# Tuning a minibinder against a stress responsive A/B barrel domain

The target is a stress responsive A/B barrel domain from Actinomycetes: MGFRHVVLFKWKSDSTSEQRDAAIEALRQWGRDAEQYGALTFGTDAGLAEGNWDTAVVVDLPDRDAYLAYAADERHQKMIAEYIRPILAERAAVQHET

The starting design is an 89-residue minibinder: SERKRIASRFFSEKEISAIYTRLAASIQRIAIEAKRATSSPEERMRLASRDVLNLLRRELGNEYNESELRLIVILLEDRIGMLLESLNV

Predicted complex (target, then binder):
Amino acid sequence: MGFRHVVLFKWKSDSTSEQRDAAIEALRQWGRDAEQYGALTFGTDAGLAEGNWDTAVVVDLPDRDAYLAYAADERHQKMIAEYIRPILAERAAVQHET
Amino acid sequence: SERKRIASRFFSEKEISAIYTRLAASIQRIAIEAKRATSSPEERMRLASRDVLNLLRRELGNEYNESELRLIVILLEDRIGMLLESLNV
């Protein structure tokens, strides 16, 4: 019935706090811009276990086509290129029906 | 590139962004298929560009001639490339 996109990020060890803060702010703004597609939530790891990833994003969308448009949105792609890619060490993701 | 510079004389960034926005889900689907078909970045771009051109022929062929569609594909190449390398957040 619905659709969900889940992503985990690990930031580069040489990234600065300023860069990571800017990435988080960019994610927050993207969540607002993306409201036409779905509901984006995200959070930074709480520090409760060694080896955890740094940031998680979950997007709940009405269907697969909404996800495809979300993923291809130019604002999304520009935000990734400017704020995420420069400090990203690793990414893991899954998309599934809900 | 020189190809992109020449093509941009015929279409504004606003026009290309509008075309991209109109077809974004279909272009993303094409990028996904290209990534599944091969691991070669060069081959992925060739496959995706070919399939985007075919998409443009189907969706915009009443609005643009073949030469114009090829210029539009050139102007979409950066966006296609970003989708092929996409990290999606």

The binder's second and fourth helices rest against a helical stretch of the target that includes D65, L68, A72, E74 and Q77. Its tail runs past target R91 into a hydrophobic pocket lined by F9, L27, I80 and I84. All structures and binding effects here are computed, not measured.

## 1. N88A

Binder N88, in the tail, hydrogen-bonds to target Y67 and touches A71 and H76. Does N88A leave affinity intact?

Result: Predicted affinity actually rises sharply, making this the running best.

Alanine keeps the contact with target A71 and a backbone hydrogen bond to R91, while binder Y20 and R79 gain hydrogen bonds to target Q77. A smaller residue may let the tail settle more comfortably.

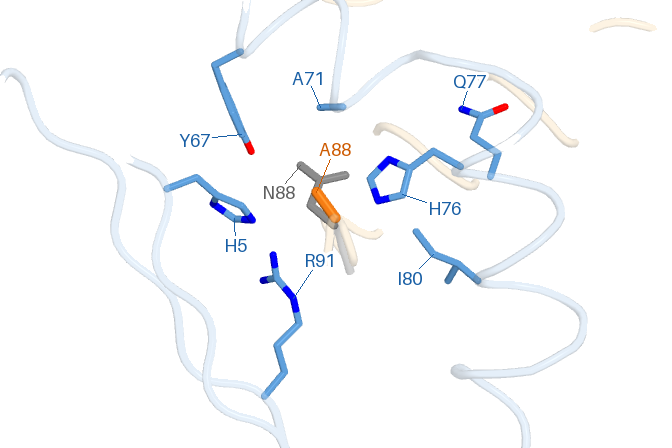
N88A near target Y67, A71, H76 and R91, with the old side chain gray, the new one orange and target residues blue. Here and below, any dashes link polar atoms that lie close in one sampled model; the description keeps to bonds found in a majority of the models.

## 2. Y20E

Binder Y20, on helix 2, lies against target A72 and E74, hydrogen-bonding to Q77 and the A72 backbone. Is Y20E likely to hurt the interaction?

Result: Yes, it is predicted to hurt badly.

No reliable bound structure emerges. Losing the ring and placing a negative charge beside target E74 are plausible causes.

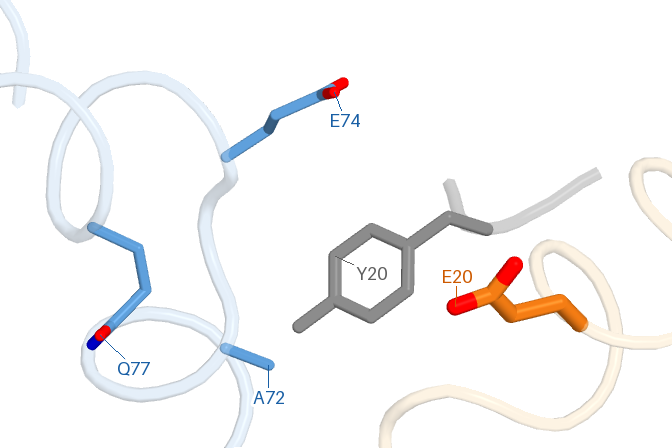
Y20E with target A72, E74 and Q77.

## 3. A88L

Binder A88 touches target A71 and makes a backbone hydrogen bond with R91. Would skipping A88L mean missing a better binder?

Result: No, predicted binding declines steeply.

This mutant cannot be placed on the target with confidence. Since alanine outperforms both asparagine and leucine, space here is probably tight.

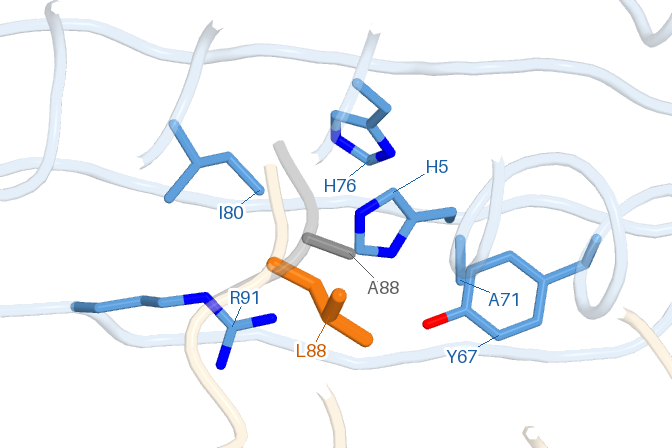
A88L with target Y67, A71, H76 and R91.

## 4. M82F+E85R

On helix 4, binder M82 contacts target Q77, I80 and R85, and binder E85 forms a salt bridge with that arginine. Is M82F+E85R stronger, weaker or unchanged?

Result: Much weaker, by prediction.

Phenylalanine trades target R85 for A81, and the new arginine makes only a backbone hydrogen bond to target R85. Replacing a salt bridge with like charges may be costly, though neither mutation is tested alone.

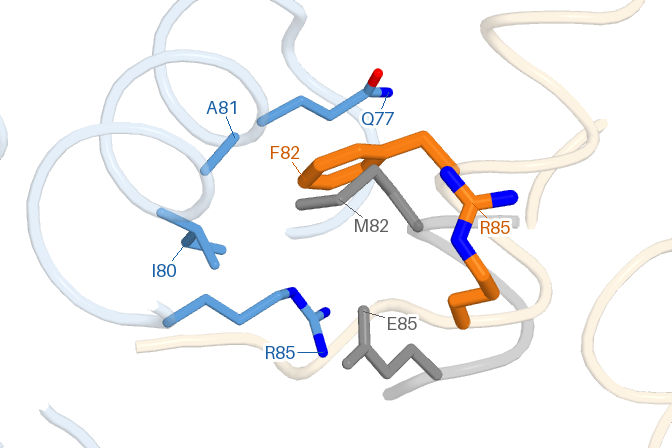
M82F+E85R with target Q77, I80, A81 and R85.

## 5. A24G+Q28M

On helix 2, binder A24 grazes target A72, and binder Q28 rests on target L68. Does A24G+Q28M preserve affinity?

Result: Predicted affinity in fact increases, and both mutations join N88A in the running best.

Methionine reaches target L68 and A71. Binder A25 now meets target L68 and A69, and binder R29 also touches L68, although hydrogen bonds to target E74 and Q77 are lost. Glycine may let the helix sit closer while methionine covers the nonpolar patch.

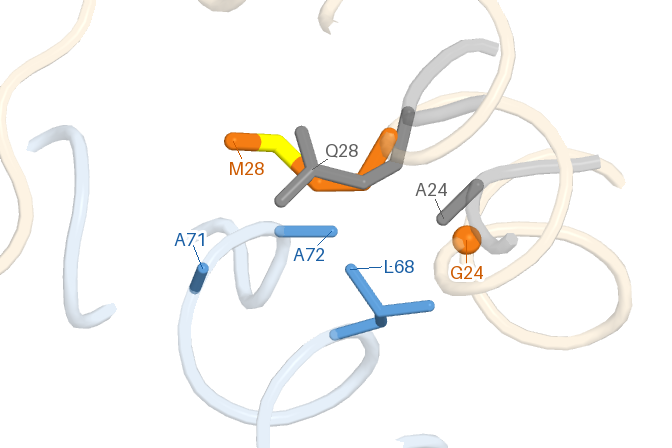
A24G+Q28M with target L68, A71 and A72.

## 6. A25Y+S86V

Binder A25 sits against target L68 and A69, while S86 in the tail hydrogen-bonds to target Q77. Should we expect A25Y+S86V to harm binding?

Result: Yes, the predicted loss is large.

Tyrosine touches target L68 and hydrogen-bonds to D65, but binder R29 loses its salt bridge to that aspartate. Valine gives up target Q77 and makes a backbone hydrogen bond to R91. Crowding by the ring, loss of the serine hydroxyl, or both could be responsible.

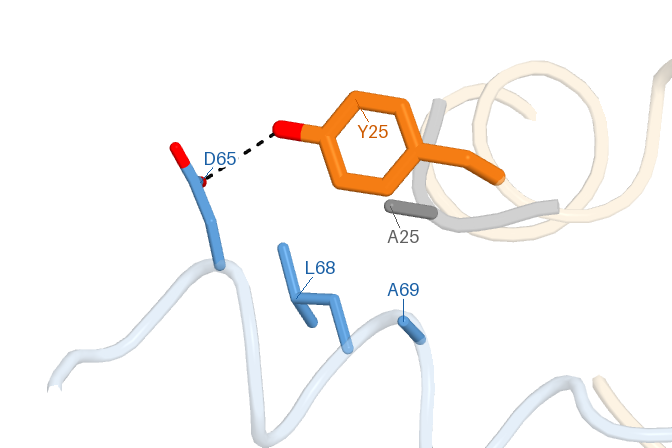
A25Y with target D65, L68 and A69.

## 7. R79P

Binder R79, on helix 4, lies along target E74 and forms a salt bridge with it. Would leaving out R79P cost us a better binder?

Result: No, modelled binding declines.

Proline makes no lasting target contact. It removes the charge pair and may also strain the helix.

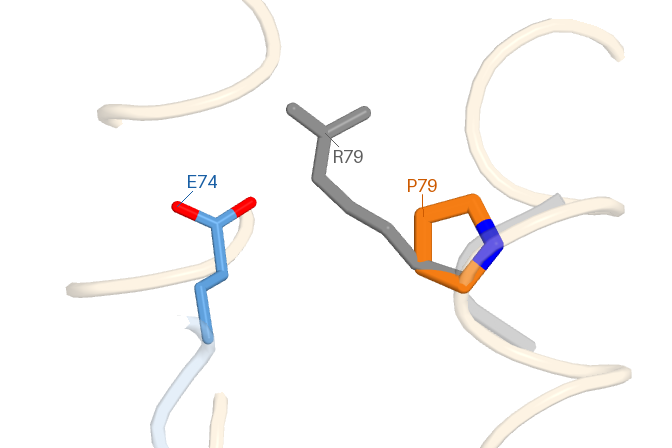
R79P with target E74.

## 8. Y20Q+T21D

Binder Y20 contacts target A72 and E74 and hydrogen-bonds to the A72 backbone; its neighbor T21 has no steady partner. Where does Y20Q+T21D belong: stronger, weaker or no change?

Result: A far weaker predicted binder.

Glutamine only brushes target E74, aspartate finds no stable contact, and binder R79 loses its salt bridge. As with Y20E, the missing ring may matter, although the added negative charge could contribute.

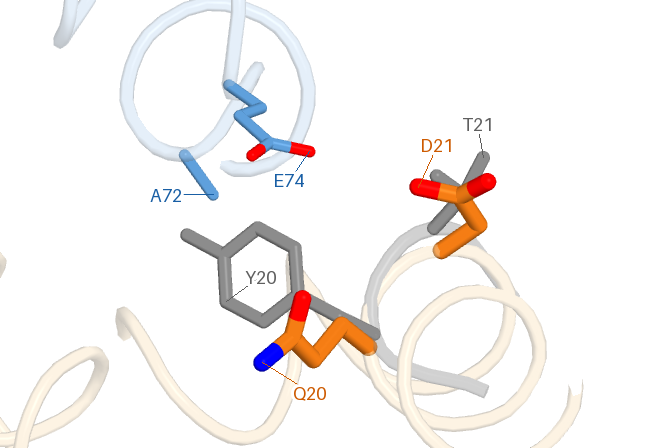
Y20Q+T21D with target A72 and E74.

## 9. E66D

Binder E66 sits on helix 4 without any persistent target contact. Does affinity survive E66D?

Result: Yes, predicted affinity is about the same, and the running best keeps E66.

Aspartate also stays clear of the target, which probably explains why shortening this acid matters so little.

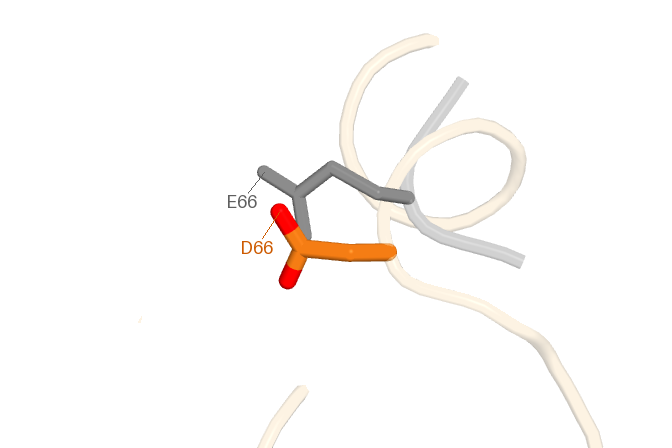
E66D, with no target residue close enough to draw.

## 10. Y20H+L87D

Binder Y20 leans on target A72 and E74, and L87 in the tail touches target R85 and R91. Is Y20H+L87D likely to weaken the interaction?

Result: No, it is predicted to help, and both mutations enter the running best.

Histidine retains the contact with target E74 and the hydrogen bond to the A72 backbone. Binder S17 regains its hydrogen bond to target E74, and binder M28 reaches target A72. Aspartate touches target R91. A compact ring may suffice at position 20, and an acid may suit the arginines near the tail, but their shares cannot be separated here.

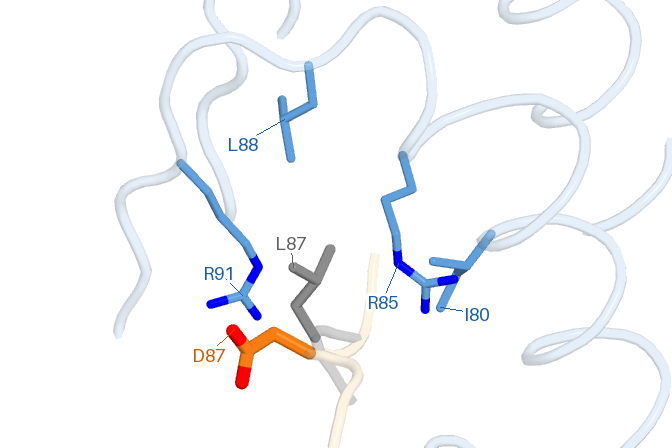
L87D with target I80, R85, L88 and R91.

## 11. G24A+M28Q

Binder G24 skims target L68, A69 and A72, while binder M28 covers target L68, A71 and A72. Would passing over G24A+M28Q mean missing an improvement?

Result: No, computed binding drops.

Alanine touches target A69, binder A25 loses that contact, and glutamine misses target A72. Restoring the original pair seems to loosen the fit over this patch.

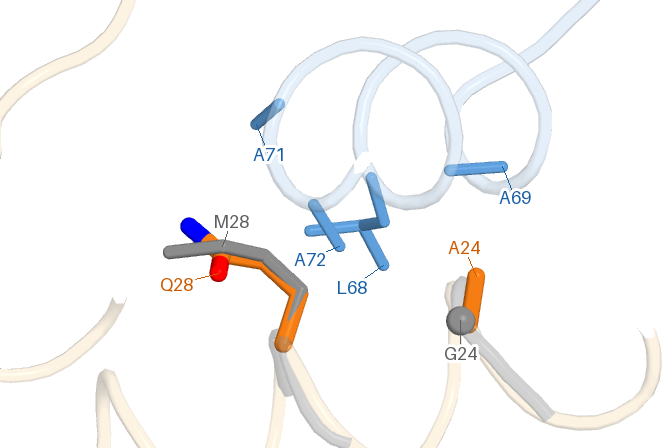
G24A+M28Q with target L68, A69, A71 and A72.

## 12. R79S

Binder R79 pairs with the negative charge of target E74. Does R79S count as stronger, weaker or unchanged?

Result: Weaker, in the prediction.

Serine hardly reaches target E74. Both serine and proline fall short here, suggesting that arginine's length and charge are what count.

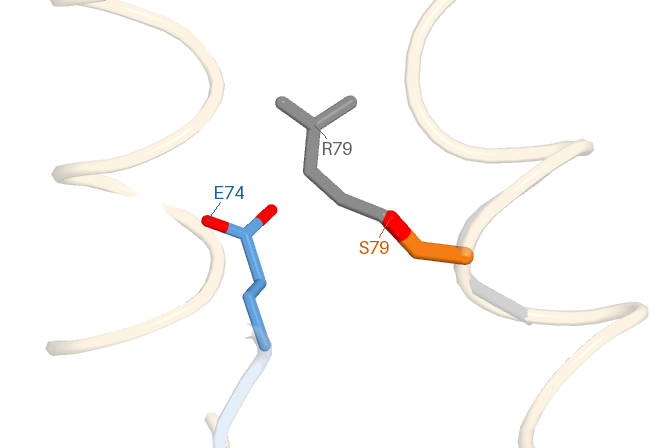
R79S with target E74.

## 13. S17D

Binder S17, on helix 2, hydrogen-bonds to target E74. Does S17D leave affinity intact?

Result: No, predicted affinity falls sharply.

The new aspartate and binder E13 both sit near target E74, and binder H20 loses its contact there. Repulsion among the acids is the likely reason.

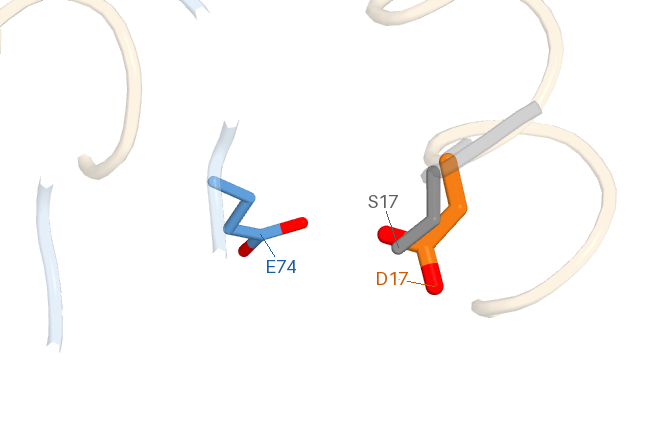
S17D with target E74.

## 14. V89W

The binder's terminal V89 nestles among target F9, L27, H76, I80 and I84, with backbone hydrogen bonds to H5, Y70 and H76. Is V89W likely to hurt?

Result: Yes, binding is expected to weaken.

Tryptophan reaches target L88 and R91 but loses L27 and the bonds to Y70 and H76. It appears too bulky to sit as valine does.

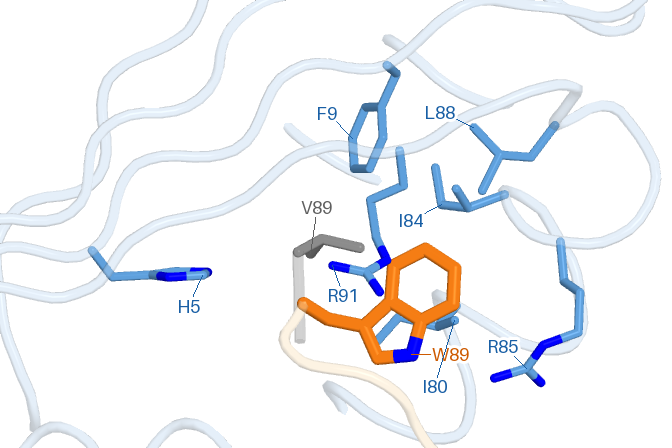
V89W with target H5, F9, I80, I84, L88 and R91.

## 15. D87L+A88N

Binder D87 touches target R91, and binder A88 fits against target Y67 and A71. Would dropping D87L+A88N mean overlooking a better binder?

Result: No, predicted binding declines.

Leucine regains target R85, and asparagine touches target H76 and hydrogen-bonds to Q77. Binder V89, however, loses its backbone bond to target H5. The original residues may add contacts at the expense of the tail's seating.

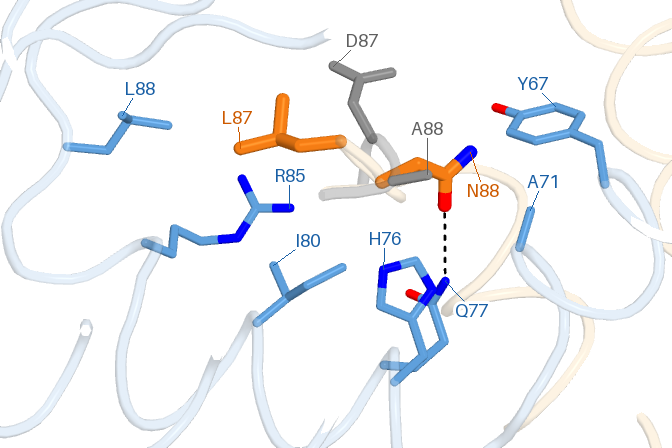
D87L+A88N with target Y67, A71, H76, Q77 and R85.

## 16. G24A+V89F

Binder G24 lightly brushes target L68, A69 and A72, while binder V89 occupies the hydrophobic pocket. Which bin fits G24A+V89F: stronger, weaker or no change?

Result: Much weaker, as modelled.

Like tryptophan, phenylalanine contacts target L88 and R91 and misses L27; it also loses the backbone bond to target H5. Alanine again takes the target A69 contact from binder A25. Extra bulk at either site could explain the loss.

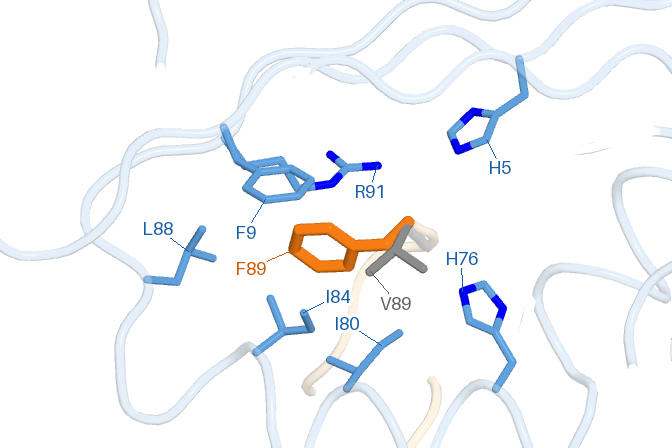
V89F with target H5, F9, H76, I80 and I84.

## What this target wants

The overall best is mutant 10, carrying Y20H+A24G+Q28M+L87D+N88A. It has a confidently modelled interface and is predicted to bind far better than the start.

Its sequence is: SERKRIASRFFSEKEISAIHTRLGASIMRIAIEAKRATSSPEERMRLASRDVLNLLRRELGNEYNESELRLIVILLEDRIGMLLESDAV

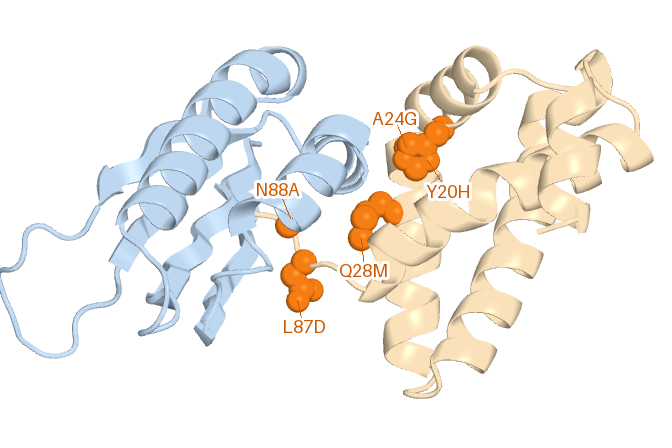
The final complex, with the target pale blue, the binder pale orange and side chains that differ from the start as orange spheres.

In the binder's tail, the predictions favor compact side chains: alanine at 88, the clearest single gain, and valine at 89, which fits the pocket while its backbone bonds to target H5, Y70 and H76. Aspartate at 87 is favored in combination with histidine at 20.

Around target E74, they favor a serine hydroxyl at binder position 17, a hydrogen-bonding ring at 20 and arginine at 79. Over target L68 to A72, the preferred set is glycine at 24, alanine at 25 and methionine at 28, with binder R29 paired to target D65.

The predictions argue against acids near target E74 and bulky residues at binder positions 88 and 89. More tentatively, since the evidence comes from paired mutations, they also disfavor breaking the salt bridges to target D65 and R85.